# Side-chain substitutions in a minibinder against the sulfur carrier protein CysO

The site on CysO from Aminivibrio sp. posed a mixed chemical problem. Aromatic and aliphatic side chains lay beside charged residues and exposed backbone, so a binder had to cover a nonpolar surface while accommodating its polar neighbors.

Target sequence: MEPLPGIPGRGFFAALEKRPFFGYHVSMIKVLFFATIRDYTREKETVAEGSGTVGDLLLELSDRYGGEFRDEAFDGDTISDRVIVLVNGRHIAHTGGAETRLSEGDTVAVFPIIGGG

Starting design, a helical minibinder of 63 residues: SFLDDVKEFFKLIEEEPLEREIREMLKEGYAKIEKSKKATEKDRRQFRRIMREVLETKRAAAQ

Backbone model:
Amino acid sequence: MEPLPGIPGRGFFAALEKRPFFGYHVSMIKVLFFATIRDYTREKETVAEGSGTVGDLLLELSDRYGGEFRDEAFDGDTISDRVIVLVNGRHIAHTGGAETRLSEGDTVAVFPIIGGG
Amino acid sequence: SFLDDVKEFFKLIEEEPLEREIREMLKEGYAKIEKSKKATEKDRRQFRRIMREVLETKRAAAQ
């Protein structure tokens, strides 16, 4: 059975069903996409697991959204200078770059570089 | 005009600390567009798009 039209890539949303331990939570990160980034993801926002770092999050998102997102977000193994990443409104350059730690309820915003053509 | 749109945006966003780095990011982007000898209408449309989407997100968070 193929996925039905209109069902997102995360299919039958199972985040609540991942709580088989009755009250334990997997850390969830809200991610916002802007401008051309939003064109590559085809959505304005998503939720992802955030038990790691910004780098881990962007790798997860690259697997989810594919090559256009990956090519914009990464330059080889490093976060590219073509994107601007904020965590809770702070640029990750001030909090540890790719090693910036993420916690439950954090909001990550991904923008394309501005004024670069 | 583009300048007028940018001025209005900065009036709307100035008031909140969470948006400080977004404000600084957009100020730097605006300066790059103004300094560019080859700045295009495409650059301005992308900048307006970012301004609109930031305001959209701000309004949704206030709901």

Nothing was measured in the laboratory; every structure and outcome came from computation. Each variant carried one binder mutation and was compared with the current lead, initially the starting design.

## 1. F47L

F47L was favored by the calculation and became the current lead. Leucine in helix 3 packed against target I114, as phenylalanine had. Elsewhere, binder E21 gained a salt bridge to target R90, and binder Q46 met target P112. The smaller side chain may have let the helices settle more comfortably onto the site.

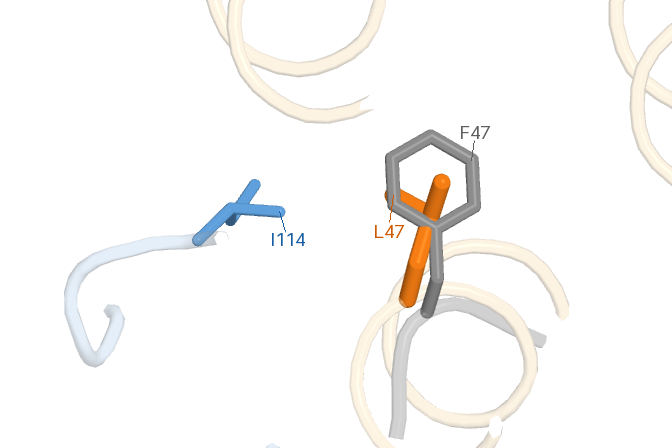
F47L beside target I114, with the old side chain in gray, the new one in orange and the target in blue. Each close-up shows one of several predicted models, with close polar atoms joined by dashes; a bond that most other predictions lack is treated as absent in the text.

## 2. I13L

I13L left the prediction essentially unchanged and was not retained. Neither isomer made lasting contact with the target from this position in helix 1, which probably explained the indifference.

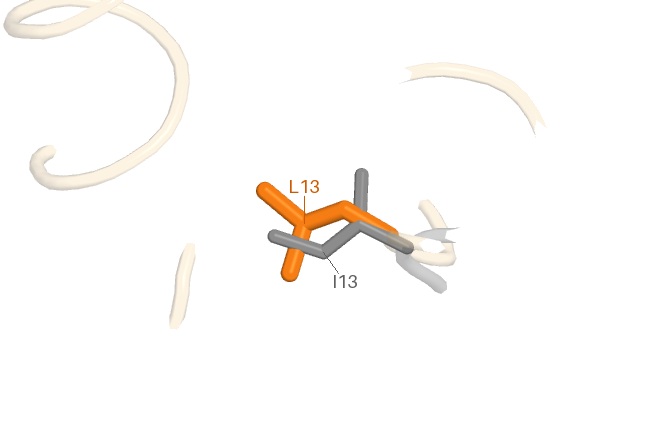
I13L, with the old binder overlaid on the new pose and no target residue near enough to draw.

## 3. E53K

The E53K variant was strongly disfavored. In helix 3, glutamate had packed against target F34 and R38, formed a salt bridge with R38 and hydrogen-bonded to the backbone of A35. With lysine, no reliable binding arrangement was predicted. A positive charge facing the arginine presumably turned attraction into repulsion.

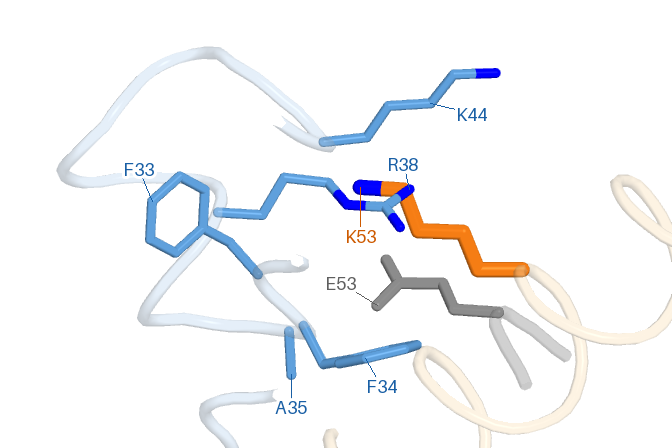
E53K overlaid on the earlier design's pose, near target F34, A35 and R38.

## 4. K38S

For K38S, the calculation showed no real preference, and lysine was kept. This binder loop position had no persistent target contact with either residue, so shortening it and removing its charge apparently cost little.

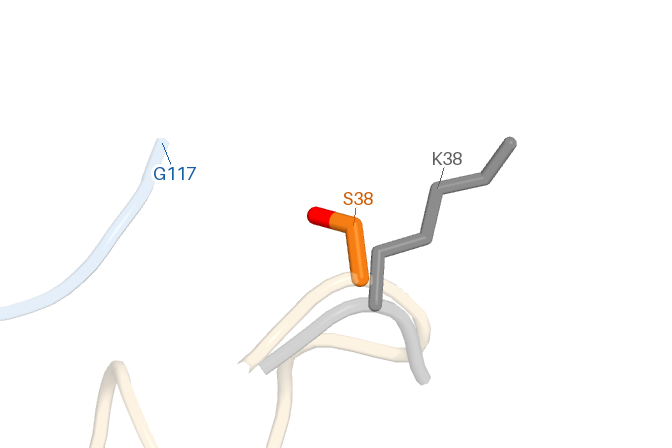
K38S, shown with target G117.

## 5. I33Y

I33Y was heavily disfavored by the calculation. Isoleucine in helix 2 had only grazed target I114 and G115, and tyrosine held no stable contact. The binder shifted: Q46 reached target I114, but the E21 salt bridge was lost, as was packing by I22 on target L86 and by M25 on target F111. The large ring may have disturbed how the helices sat together.

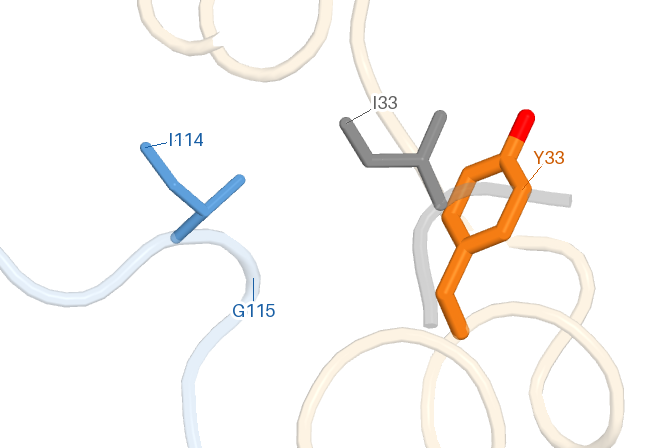
I33Y, shown with target I114 and G115.

## 6. L26W

With L26W, the design was markedly disfavored. Leucine in helix 2 had brushed target I114, whereas tryptophan brushed F111. The binder moved, bringing its Q46 from target P112 to I114 and breaking the E21 salt bridge. The indole seemed to displace the interface while adding little packing of its own.

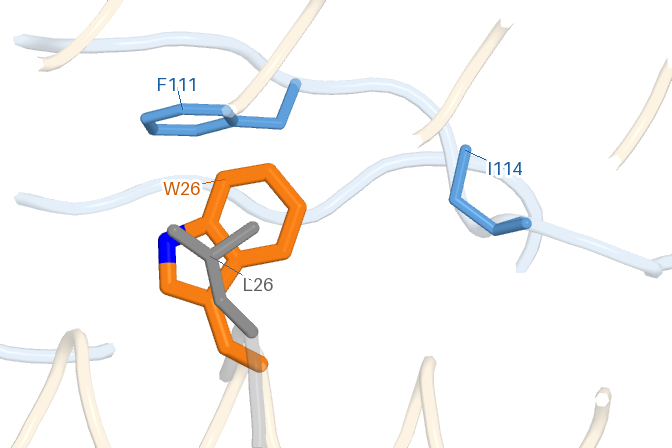
L26W, shown with target F111 and I114.

## 7. I50F

I50F was also disfavored by a wide margin. Isoleucine in helix 3 had lain against target A35, F111, P112 and I114. Phenylalanine kept F111 and I114 and reached F34, but left A35 and P112. As the pose changed, binder I33 met target G115, while binder E21 lost its salt bridge and its hydrogen bond to the target H91 backbone. The ring was probably too bulky for this central position.

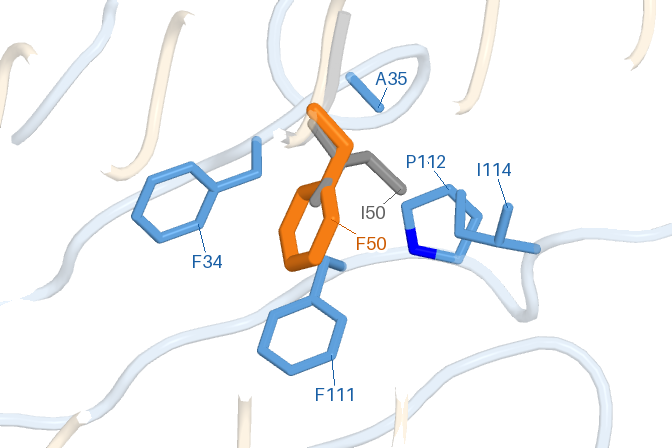
I50F among target F34, A35, F111, P112 and I114.

## 8. E28K

E28K was neither favored nor disfavored, and was not carried forward. Neither residue engaged the target steadily from this helix 2 position. Binder E21 nevertheless lost its salt bridge and hydrogen bond, and binder Q46 left target P112. Those losses alone therefore could not account for the penalties in other variants.

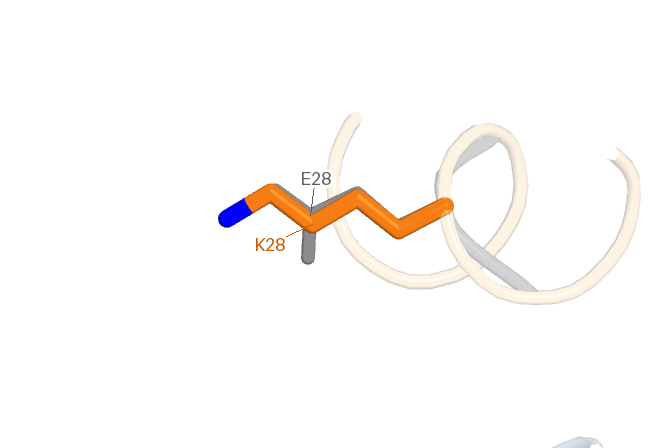
E28K, with the old binder overlaid on the new pose and no target residue within drawing range.

## 9. E21K

E21K proved strongly disfavored. Glutamate in helix 2 had packed against target G89 and R90, paired with the charge of R90 and hydrogen-bonded to the H91 backbone. Lysine only packed against L86 and G89. Binder L18 and M25 picked up contacts nearby, while I22 left target L86 and I50 left target P112. Repulsion from R90 plausibly made this worse than merely losing a salt bridge.

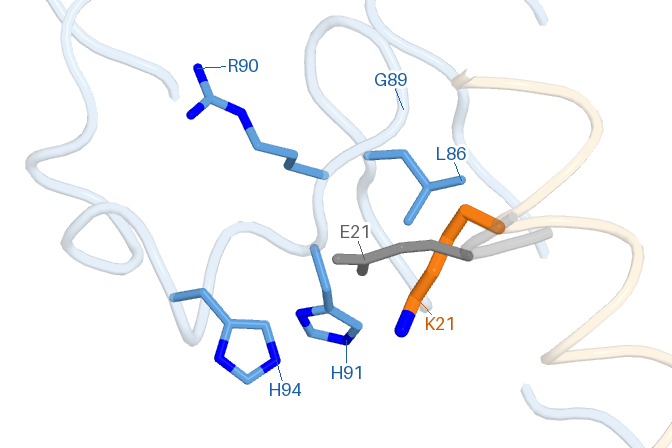
E21K, shown with target L86, G89, R90, H91 and H94.

## 10. E21D

E21D was favored, and this variant, which also carried F47L, became the current lead. Aspartate preserved the salt bridge to target R90 and the hydrogen bond to the H91 backbone. It no longer packed against target G89, which binder E19 now contacted. The shorter acid may have held the same polar partners with less flexibility.

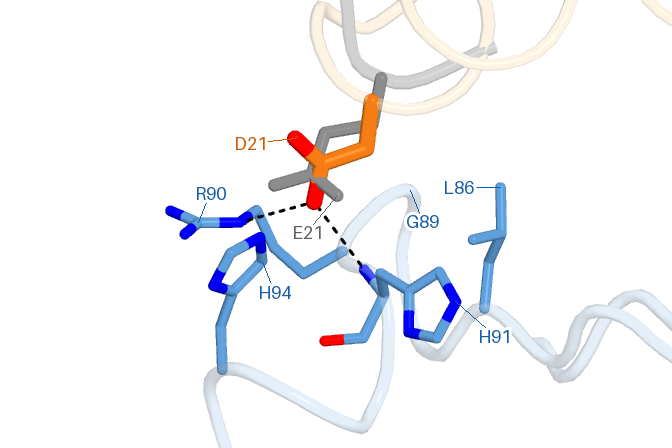
E21D, shown with target L86, G89, R90, H91 and H94.

## 11. I22V

I22V made no appreciable difference to the calculation, so isoleucine stayed. Both residues packed against target L86 from helix 2, suggesting that the extra carbon of isoleucine contributed little.

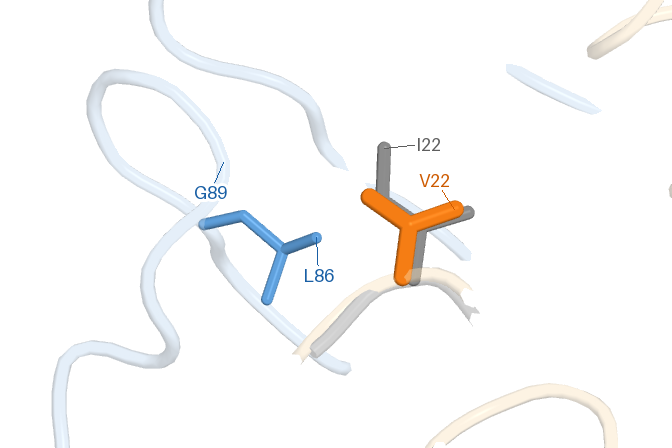
I22V, shown with target L86 and G89.

## 12. E53K

E53K, now made on the lead containing D21, was again sharply disfavored. Glutamate had made the same contacts with target F34, A35 and R38, and lysine once more yielded no dependable model of the complex. The change at position 21 evidently did not offset the charge reversal.

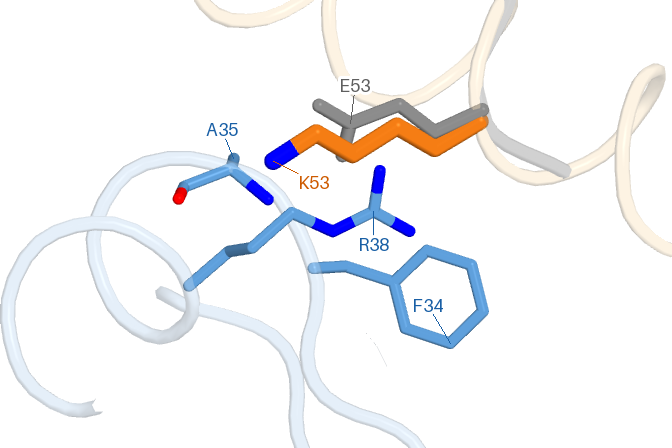
E53K superimposed on the earlier design's pose, with target F34, A35 and R38.

## 13. L47I

L47I was strongly disfavored by the calculation. Isoleucine still packed against target I114, now joined by binder L26, but binder E19 left target G89 and binder T57 left target F34. The local contact did not explain so large an effect. Unlike leucine and phenylalanine, isoleucine branches at the beta carbon, which may have suited this helical position poorly.

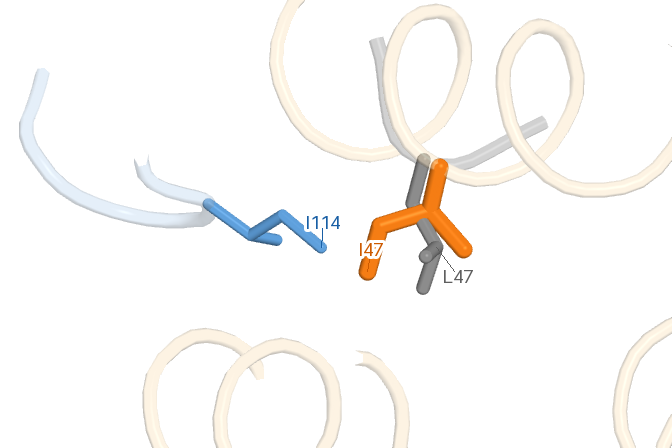
L47I beside target I114.

## 14. D21H

The D21H variant was disfavored to a large degree. Histidine packed against target G89 and R90 and hydrogen-bonded to the G89 backbone, but lacked aspartate's salt bridge and its bond to H91. Binder E19, V54 and T57 also lost contact with target G89, F111 and F34, respectively. Together with the lysine result, this suggested a preference for negative charge at position 21.

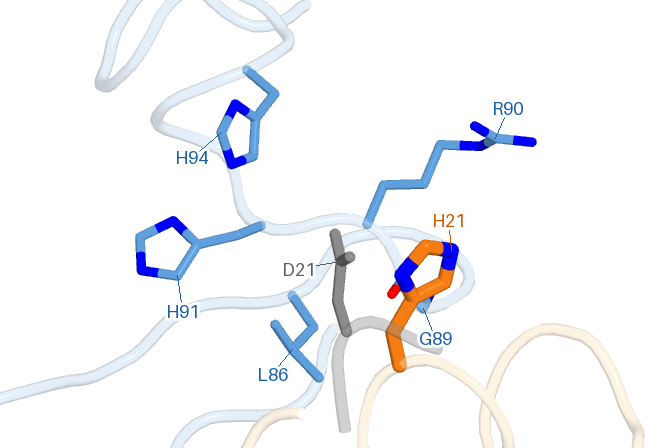
D21H, shown with target L86, G89, R90, H91 and H94.

## 15. R49V

R49V came out about even with the current lead and was not adopted. Valine in helix 3 kept the packing on target A35 but gave up arginine's hydrogen bond to that backbone and its salt bridge to target D39. Binder Q46 gained a hydrogen bond to target T36, which may have compensated; alternatively, the salt bridge had been worth little.

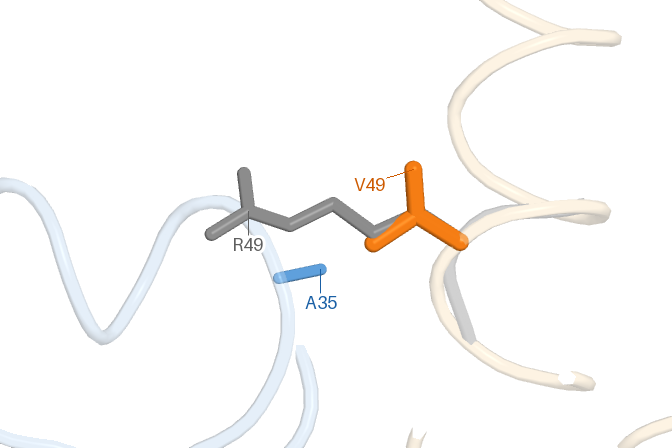
R49V beside target A35, with the old binder overlaid on the new pose.

## 16. Q46W

Q46W was substantially disfavored. Glutamine in helix 3 had packed against target A35 and P112; tryptophan kept P112, left A35 and reached T36 and I114. These contacts offered no clear explanation, although the rigid ring may have fitted less well than a flexible polar side chain.

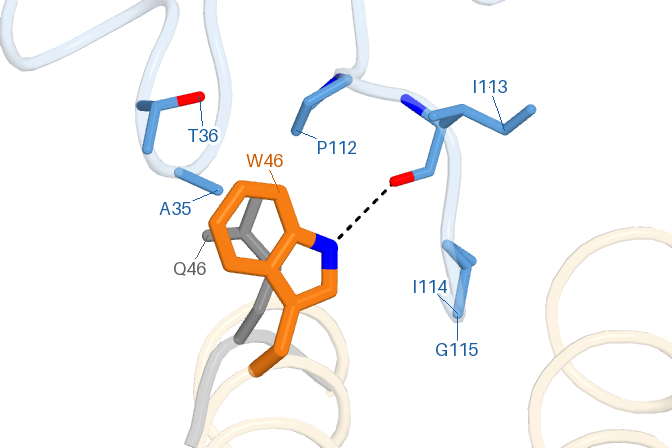
Q46W, shown with target A35, T36, P112 and I114.

## 17. V54M

V54M was strongly disfavored as well. Methionine in helix 3 contacted target F34 and F111, just as valine had. Binder D21 gained a hydrogen bond to target H94, while binder T57 lost its packing on F34. The longer side chain possibly crowded the aromatic pair, though the contacts left the cause uncertain.

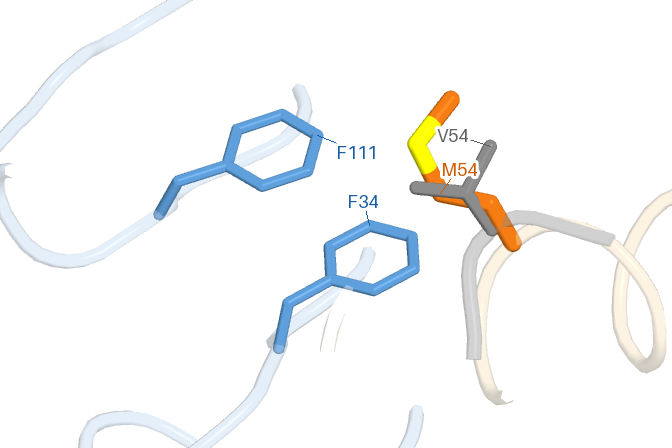
V54M, shown with target F34 and F111.

## The final design and the preferences of the site

The best design overall was variant 10, F47L+E21D. The calculation strongly favored it over the starting design and predicted its interface with confidence.

Final sequence: SFLDDVKEFFKLIEEEPLERDIREMLKEGYAKIEKSKKATEKDRRQLRRIMREVLETKRAAAQ

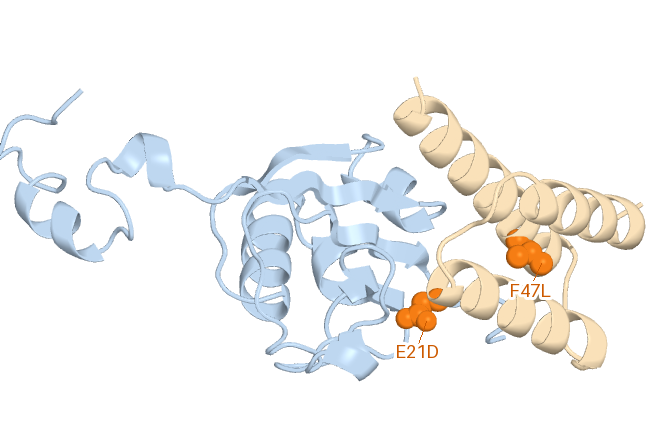
The final complex, with the target in pale blue, the binder in pale orange and the mutated side chains D21 and L47 as orange spheres.

The predictions favored a closely fitted nonpolar center. Binder I50 lay against target A35, F111, P112 and I114, V54 against F34 and F111, and L47 against I114. Compact aliphatic residues suited positions 50 and 54, and leucine was preferred to both phenylalanine and isoleucine at 47. Binder M25, which was never varied, covered target I84, F111 and I114, while either isoleucine or valine served at 22 against target L86.

Around that center, the predictions favored an acid opposite each of the target arginines R38 and R90: glutamate at binder position 53, and aspartate over glutamate at 21. Both also hydrogen-bonded to target backbone. The salt bridge from binder R49 appeared dispensable, and positions 13, 28 and 38 tolerated the changes tried. The substitutions to avoid, according to the calculation, were lysine at 21 or 53, histidine at 21, methionine at 54, and the bulky aromatics tried at 26, 33, 46 and 50.